User: What surface does this nanobody cover on its target, the general stress protein 17M-like domain-containing protein from Kurthia?

Target, possibly a single domain: MMNYFVVENAVRLKNQVDLLLKEGFERDQIYVFSRYEDRADDIAKALHISQVGVAEQGVMNSVKNLFTSRESELRTQLMSLGVTDEQANALDVHLDAGKLVVVATK

Starting nanobody: QVQLVQSGGGLVQAGGSLRLSCAASVRISSFFFIGWYRQAPGKQRELVADISISGSTTYADSGKGRFTISRDNAKNTVYLQMNRLKPEDTAVYYCHAEGINDDFPGAWGQGTQVTVSS

Backbone model:
């Protein structure tokens, strides 16, 4: 089961994570995304949730220098969790606007 | 209630420089993110630069290499140094701070007009 959410800021993201935990998701099943990698990294560390890594993408795709843009990196990561190509296109608009994306998957 | 008081801005010729300041009513080290957004007429508000609680800096592509964000924790102030300004940088610039929990839901400064003439 995969769910995704667009949230405005880190406070709203934490509230969404809290709801997902109540619904039975584990922290390692909750992923955060931002147009800006350092922001996503800081949030993931603070909330003890995940970012897409080797297990989700495969070894070659987890090497950052294989991506030509942050947009293509985000698309690959989202799709590795079950987000469709059409959904990834819609989410990219929100990420470019500076919003955050949360994906929960079991 | 967090208050963010902005100063700086104004009219400058292309190629010039401005420094924006944002003084916070609480310790700036308490914010998860603090930095600057801008909004030009008819455009969506966009990130310019910020500093995270870990000290990491983020720059939007529009100002990368020309803009520098810094903070002075002793003065509870964050700065945006803007060099080599272009007419495209004309916008209202907003200081923004946010936490990660409900104790610090976020705050916006009052906005400062920056106008870059050709």
């Amino acid at each position: 089961m995969m769910n995704y959410f667009v949230v405005e800021n880190a406070v709203r993201l934490k509230n969404q994570v809290d709801l997902l935990l109540k619904e039975g998701f584990e922290r390692d099943q909750i992923y955060v995304f931002s147009r800006y990698e350092d922001r996503a990294d800081d949030i993931a560390k603070a909330l003890h949730i995940s970012q897409v890594g080797v297990a989700e993408q495969g070894v070659m795709n987890s090497v950052k220098n294989l991506f030509t843009s942050r947009e293509s990196e985000l698309r690959t990561q989202l799709m590795s969790l079950g987000v469709t190509d059409e959904q990834a296109n819609a989410l990219d608009v929100h990420l470019d606007a500076g919003k955050l994306v949360v994906v929960a998957t079991k | 209630q967090v208050q963010l008081v902005q100063s700086g801005g104004g009219l400058v010729q292309a190629g010039g420089s401005l420094r924006l300041s944002c003084a916070a009513s609480v310790r700036i080290s308490s914010f998860f993110f603090i930095g600057w957004y801008r909004q030009a007429p008819g455009k969506q508000r966009e990130l310019v630069a910020d500093i995270s609680i870990s000290g990491s800096t983020t720059y939007a592509d529009s100002g990368k290499g020309r803009f520098t964000i810094s903070r002075d924790n002793a003065k509870n102030t964050v700065y945006l140094q803007m060099n080599r300004l272009k007419p495209e940088d004309t916008a209202v610039y907003y200081c923004h701070a946010e936490g990660i929990n409900d104790d610090f839901p976020g705050a916006w400064g009052q906005g400062t007009q920056v106008t870059v003439s050709s």

Reply: It covers a patch of helices and loops, including the target's Ala10 and Lys14 and the stretch from Arg35 to Leu47. Numbering is sequential along each chain, with no antibody scheme. Every structure and binding effect here is computed rather than measured. Mutations are always in the binder, and each design is compared with the reference, the best so far.

User: The first design combines S54A and P105R. In CDR2, Ser54 hydrogen-bonds to the target's Asp42, while Pro105 in CDR3 brushes Asn9 and Val11. Does the pair sacrifice predicted binding strength?

Reply: Yes, a great deal, and no reliable binding pose emerges. Alanine cannot make that hydrogen bond, and arginine replaces a rigid ring with a long, charged chain. Either could be responsible.

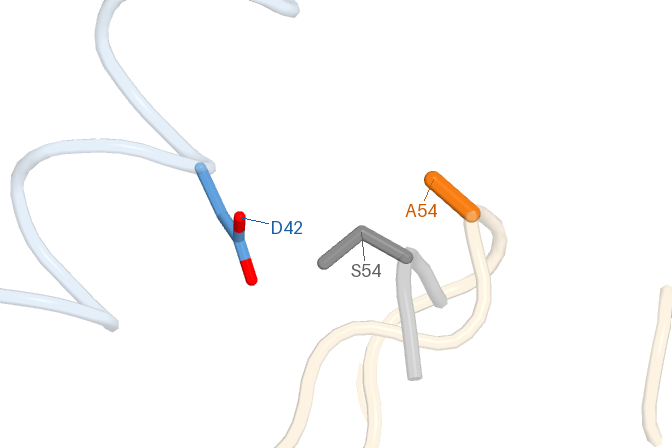
S54A beside the target's Asp42, with the old side chain gray, the new one orange and target residues blue. Only one of the repeated predictions is pictured each time, with dashes for its possible hydrogen bonds; some don't hold up in repeat predictions, and the text doesn't count them.

User: Next come D50E and E98V. Asp50 in CDR2 forms a salt bridge with the target's Arg39, and Glu98 in CDR3 hydrogen-bonds to the backbone of Ala10. Do they improve recognition?

Reply: No, predicted recognition worsens sharply, leaving the placement uncertain. Valine's side chain cannot hydrogen-bond, and the longer acid at position 50 may not fit.

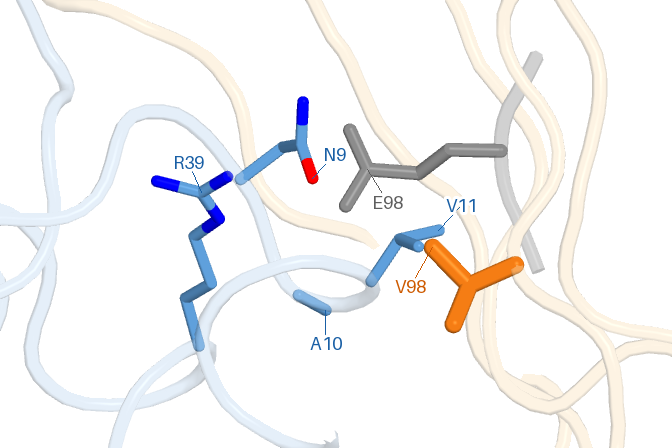
E98V with the target's Asn9, Ala10, Val11 and Arg39.

User: Phe33 in CDR1 rests against the target's Arg39 and Ile43, and Ile100 in CDR3 against Ala10 and Leu47. What verdict would you give F33Y with I100V?

Reply: Unfavourable; predicted binding falls steeply, with no dependable pose. Tyrosine may push a hydroxyl into a greasy contact, while valine offers one carbon less for packing.

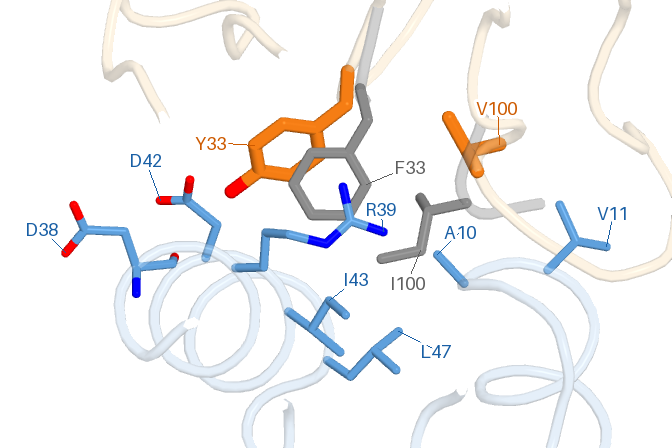
F33Y and I100V, overlaid on the reference pose, near the target's Ala10, Arg39, Ile43 and Leu47.

User: Thr57 in CDR2 grazes the target's Asp38, and Asn101 in CDR3 lies against Lys14. With T57V and N101S, is binding stronger or weaker?

Reply: Neither; it is predicted to be about equal. Val57 and Ser101 keep the same partners, suggesting some tolerance at both positions. The binder's Glu98 gains a salt bridge to the target's Arg39 without a net benefit, and the starting design remains the reference.

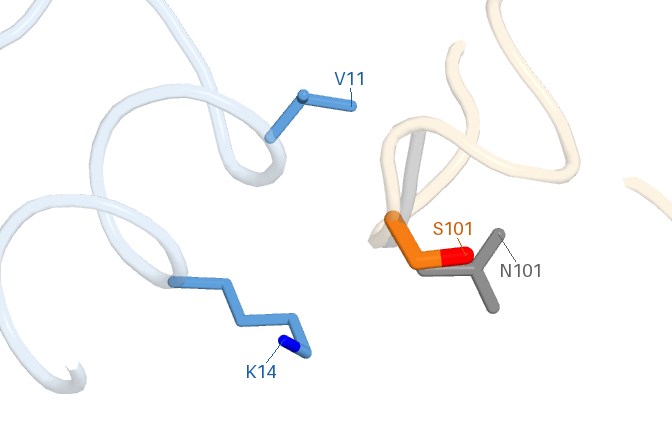
N101S beside the target's Val11 and Lys14.

User: Consider T58D and N101G. Thr58 in CDR2 contacts the target's Tyr36 and Arg39, and Asn101 meets Lys14. Is this a stronger binder than the reference, or a weaker one?

Reply: A much weaker one in the prediction, with no settled pose. Aspartate might seem suited to Arg39, but the target's Asp38 is also nearby and could repel it. Glycine may also loosen CDR3.

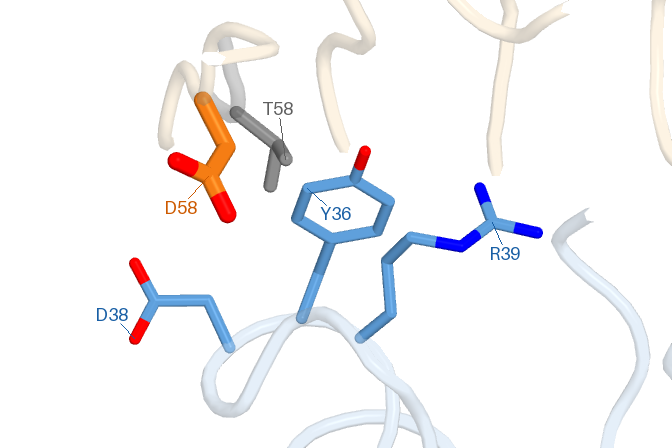
T58D, overlaid on the reference pose, with the target's Tyr36, Asp38 and Arg39.

User: In CDR3, Ile100 touches the target's Ala10 and Leu47, while Asp102 skims Val11 and Asn15. Would I100Y with D102Y count as affinity maturation?

Reply: No, predicted affinity erodes badly, and the complex is poorly defined. Two large rings may be more than this part of the interface can accommodate.

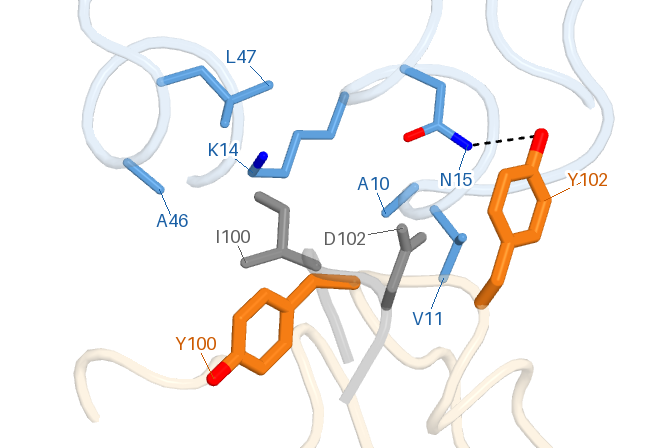
I100Y and D102Y near the target's Ala10, Val11, Asn15 and Leu47.

User: D50G and I100L change the residue paired with the target's Arg39 and the one resting on Ala10 and Leu47. Do they sacrifice strength?

Reply: No, predicted strength improves, and this design becomes the reference. Gly50 has no lasting target contact, and Leu100 lightly touches Ala10, Val11, Lys14 and Ala46. The binder's Glu98 now bridges to Arg39 and packs against Ala10, and its framework Leu47 gains a backbone hydrogen bond to the target's Tyr36. Phe33 loses its contact with Ile43, and Ser54 its bond to Asp42.

Removing Asp50 may let the binder settle differently while Glu98 takes over Arg39. That bridge also appears with T57V and N101S, however, so it is unlikely to explain the gain alone, and neither mutation can be credited separately.

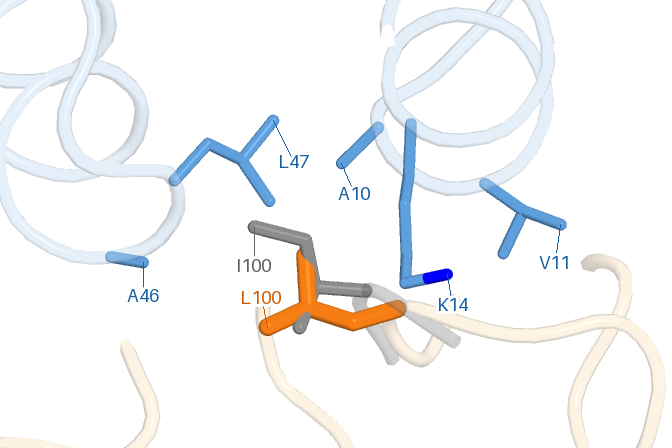
I100L among the target's Ala10, Val11, Lys14, Ala46 and Leu47.

User: Ser54 now has no persistent partner, and Gly99 in CDR3 just reaches the target's Ala10 and Val11. Do S54D and G99S improve recognition?

Reply: No, predicted recognition is far worse, and the pose is unreliable. Aspartate brings negative charge near the target's Asp42, and serine may disturb a loop shape that depends on glycine.

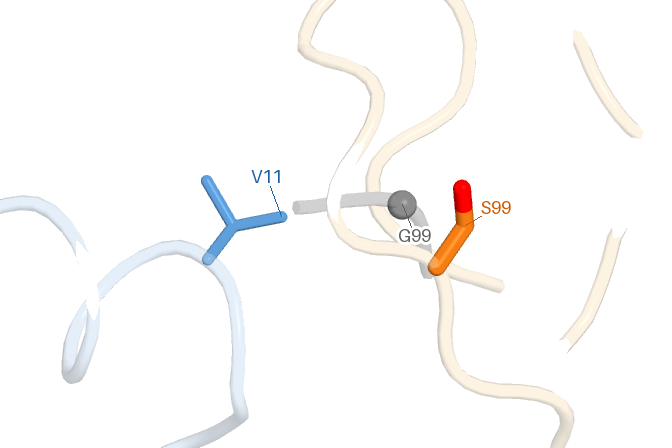
G99S beside the target's Val11.

User: Phe33 lies against the target's Arg39, and Leu100 brushes Ala10, Val11, Lys14 and Ala46. What is the verdict on F33L with L100I?

Reply: Unfavourable; computed binding drops heavily, without a clear pose. The starting design accommodates isoleucine at position 100, so suspicion leans toward losing the flat ring against Arg39, though isoleucine may fit less well alongside Gly50.

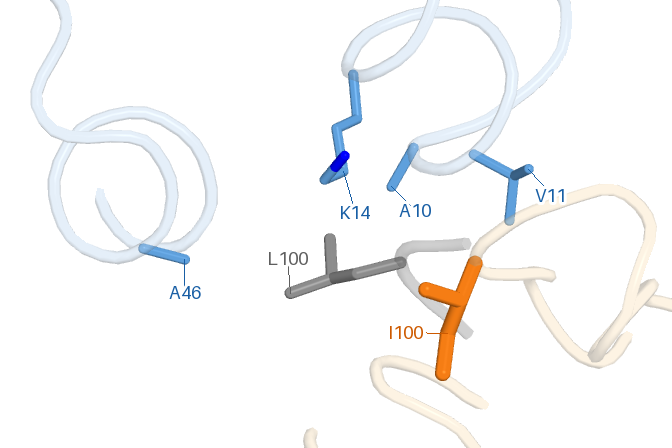
L100I, overlaid on the reference pose, with the target's Ala10, Val11, Lys14 and Ala46.

User: In CDR2, Ser52 grazes the target's Asp42, and Ser56 grazes Asp38 and Asp42. Is binding stronger or weaker with S52T and S56Q?

Reply: Much weaker, as modelled, with no trustworthy placement. Both replacements are larger and might crowd the helix, but such light contacts do not explain so large a loss.

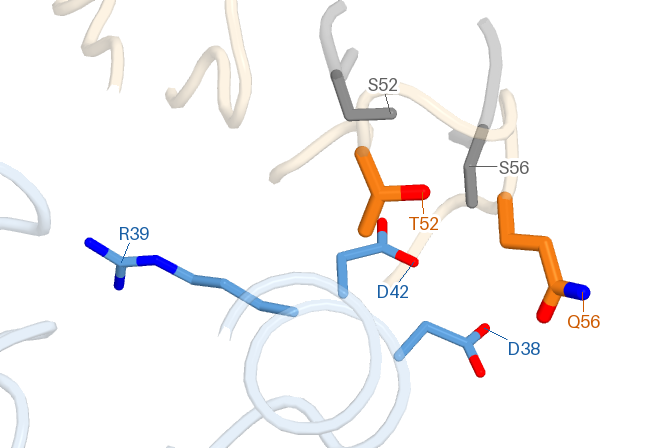
S52T and S56Q near the target's Asp38, Arg39 and Asp42.

User: Phe32 in CDR1 nestles against the target's Ala10, Asp42, Ile43 and Ala46, and Gly99 skims Ala10 and Val11. Do F32R and G99W make a stronger binder than the reference, or a weaker one?

Reply: A far weaker one is predicted, and its orientation is unresolved. Arginine puts charge into a mostly nonpolar patch, and tryptophan probably needs room that position 99 lacks.

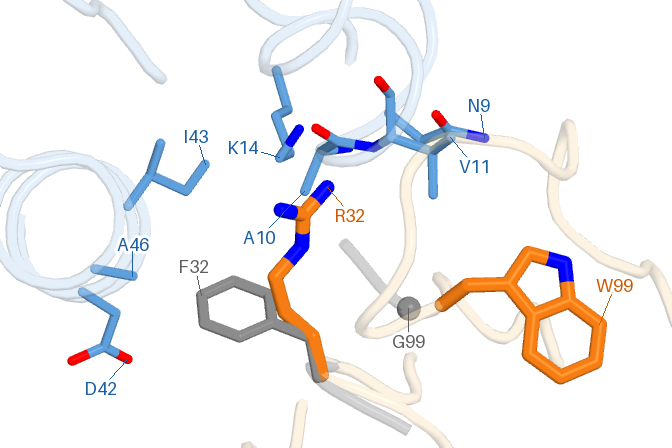
F32R and G99W, overlaid on the reference pose, near the target's Ala10, Val11, Ile43 and Ala46.

User: Tyr59 in CDR2 brushes the target's Tyr36. Glu98 contacts Asn9 and Ala10, bonds to the Ala10 backbone and pairs with Arg39. Would Y59W with E98R mature affinity?

Reply: No, expected affinity erodes severely, and no convincing complex forms. The charge reversal is the likelier cause, since it sets one arginine against another, though the larger ring at position 59 may contribute.

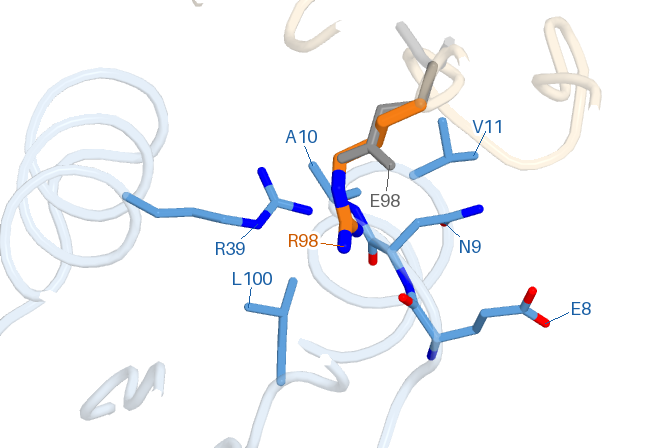
E98R, overlaid on the reference pose, with the target's Asn9, Ala10, Val11 and Arg39.

User: F32G and S52P replace the ring against the target's Ala10, Asp42, Ile43 and Ala46, and the serine beside Asp42. Is strength sacrificed?

Reply: Yes, the predicted loss is large, and the pose becomes uncertain. Glycine would leave that patch uncovered, and proline could distort CDR2.

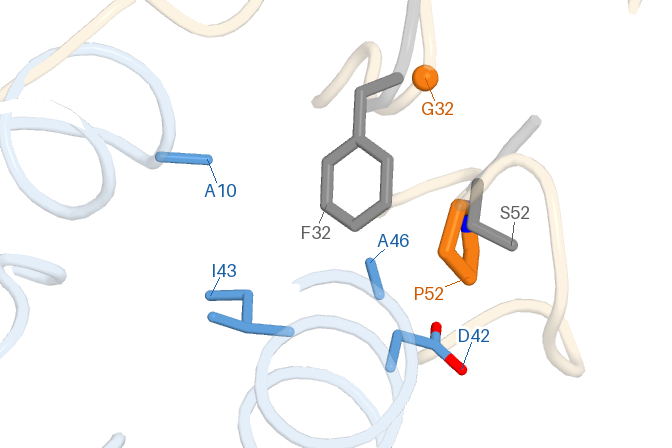
F32G and S52P, overlaid on the reference pose, with the target's Ala10, Asp42, Ile43 and Ala46.

User: What about F33V and L100Y, where Phe33 meets the target's Arg39 and Leu100 sits lightly by Ala10, Val11, Lys14 and Ala46? Does recognition improve?

Reply: No, modelled recognition worsens greatly, with no well-defined pose. Valine probably covers Arg39 poorly, and tyrosine may again be too bulky at position 100.

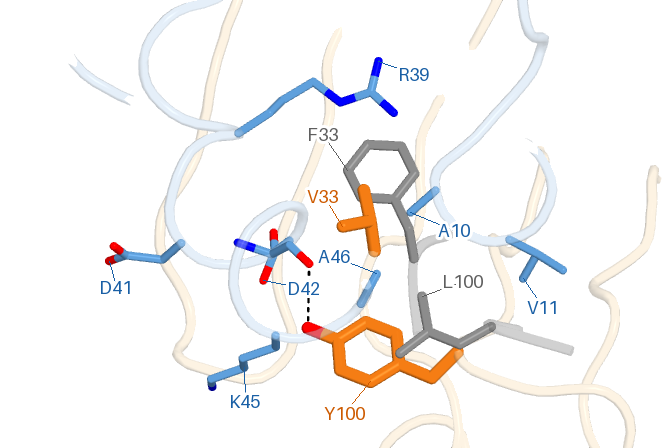
F33V and L100Y near the target's Ala10, Val11, Arg39 and Ala46.

User: L100G and P105A alter that same leucine and the proline grazing the target's Asn9 and Val11. What is your verdict?

Reply: Unfavourable; predicted binding goes far down, and the placement is doubtful. Both mutations remove nonpolar surface and add flexibility, so CDR3 may no longer hold its shape.

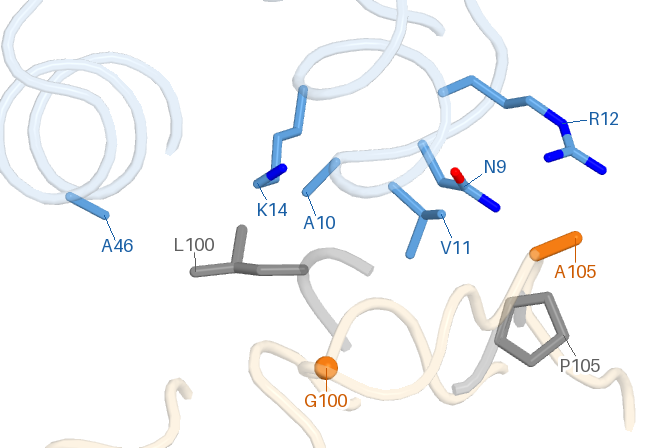
L100G and P105A, overlaid on the reference pose, near the target's Asn9, Ala10, Val11 and Lys14.

User: Phe32 and Leu100 both touch the target's Ala10 and Ala46, with Phe32 also covering Asp42 and Ile43. With F32V and L100I, is binding stronger or weaker?

Reply: Far weaker in the prediction, again lacking a reliable pose. Valine is hydrophobic but probably too short to replace the ring. L100I has now appeared in two large losses, though never alone.

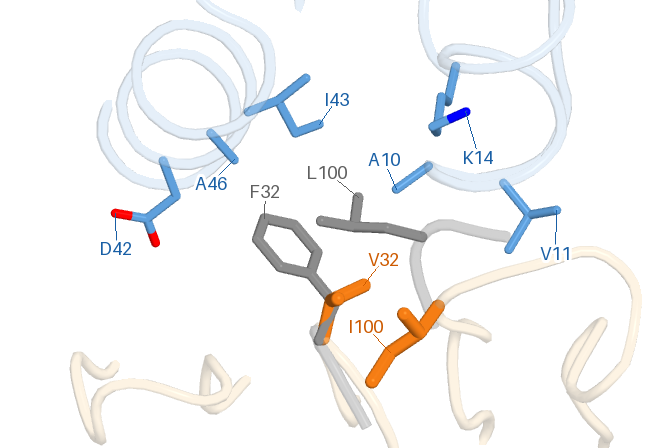
F32V and L100I, overlaid on the reference pose, near the target's Ala10, Val11, Ile43 and Ala46.

User: Ile28 in CDR1 has no lasting target contact, and Gly106 in CDR3 just reaches the target's Asn9. Do I28L and G106E make a stronger binder than the reference, or a weaker one?

Reply: A much stronger one is predicted, and it becomes the reference. Glu106 hydrogen-bonds to the target's Asn9, lies against Val11 and forms a salt bridge with Arg12. The binder's framework joins in: Gln44 bonds to the target's Lys99, Arg45 pairs with Glu8, and Glu46 contacts Ala97, although Leu47 loses its backbone bond to Tyr36.

Glutamate appears to have the reach and charge to engage this edge of the site. Leu28 still makes no lasting contact, so G106E is the likelier source of the gain, but it is not tested alone.

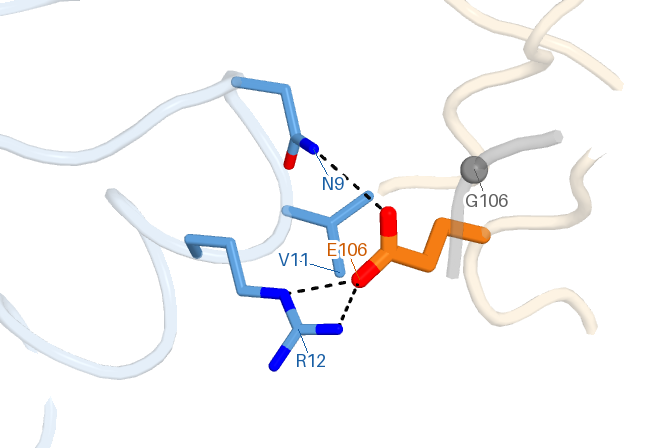
G106E with the target's Asn9, Val11 and Arg12.

User: In this reference, Gly99 brushes the target's Val11, and Leu100 rests on Ala10 and Val11. Would G99S with L100D mature affinity?

Reply: No, predicted affinity erodes sharply. Neither new residue keeps a stable contact with the target. Aspartate is a poor match for those nonpolar side chains, and serine may again disturb the loop.

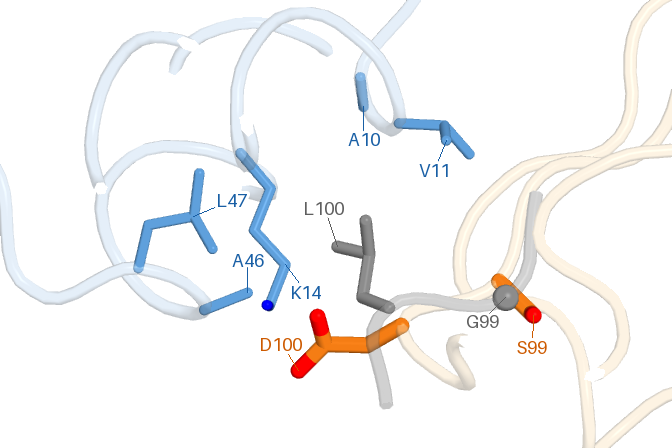
G99S and L100D near the target's Ala10, Val11, Lys14 and Ala46.

User: Phe32 still covers the target's Ala10, Asp42, Ile43 and Ala46, and Phe33 lies against Arg39. Do F32L and F33E sacrifice strength?

Reply: Yes, a great deal of predicted strength is lost. Leu32 keeps only Ala46. Glu33 does form a salt bridge with Arg39, the binder's Tyr37 hydrogen-bonds to that same arginine, and Leu100 gains contact with Lys14. These additions apparently cannot make up for the two rings.

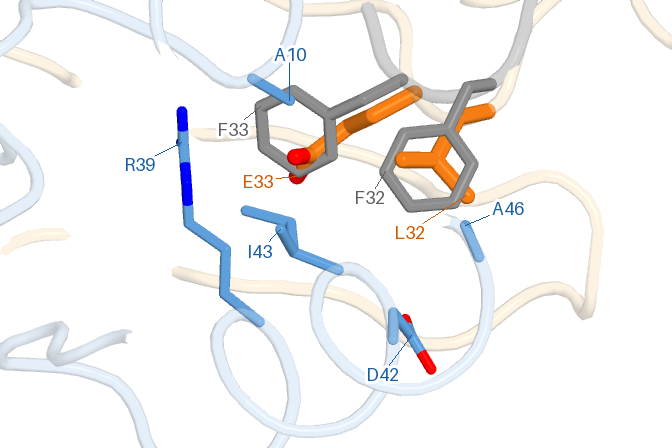
F32L and F33E with the target's Ala10, Arg39, Asp42, Ile43 and Ala46.

User: Which design is best overall?

Reply: The one carrying I28L, D50G, I100L and G106E. It is predicted to bind far better than the start, with a confidently modelled interface.

Its sequence is: QVQLVQSGGGLVQAGGSLRLSCAASVRLSSFFFIGWYRQAPGKQRELVAGISISGSTTYADSGKGRFTISRDNAKNTVYLQMNRLKPEDTAVYYCHAEGLNDDFPEAWGQGTQVTVSS

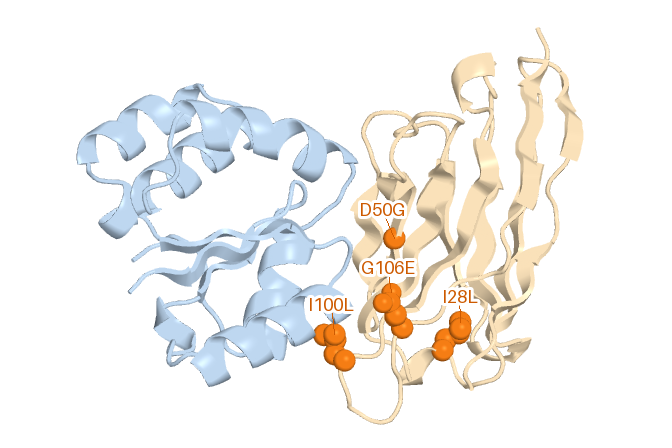
The whole final complex, with the target pale blue, the binder pale orange and the side chains that differ from the start as orange spheres.

User: What does this target want from a binder?

Reply: The predictions favour a nonpolar centre with well-placed charges around it. The binder's Phe32 covers the target's Ala10, Ile43 and Ala46, Phe33 lies against Arg39, and Leu100 supplies a medium-sized aliphatic chain for Ala10 and Val11. Glutamates suit positions 98 and 106, where they pair with the target's Arg39 and Arg12 and hydrogen-bond to Ala10 and Asn9. The framework extends the interface, with Arg45 and Asp61 pairing with the target's Glu8 and Arg35, and Gln44, Glu46 and Leu47 meeting the region around Ala97. An acid at position 50 appears dispensable.

The predictions argue against replacing either phenylalanine, enlarging Gly99, removing or reversing the charge at position 98, or putting an aromatic, an acid or glycine at position 100. They also favour keeping Pro105 and the small CDR2 serines. Since every design changes two residues, these are inferences about single positions, and an extra salt bridge is no guarantee of better predicted binding.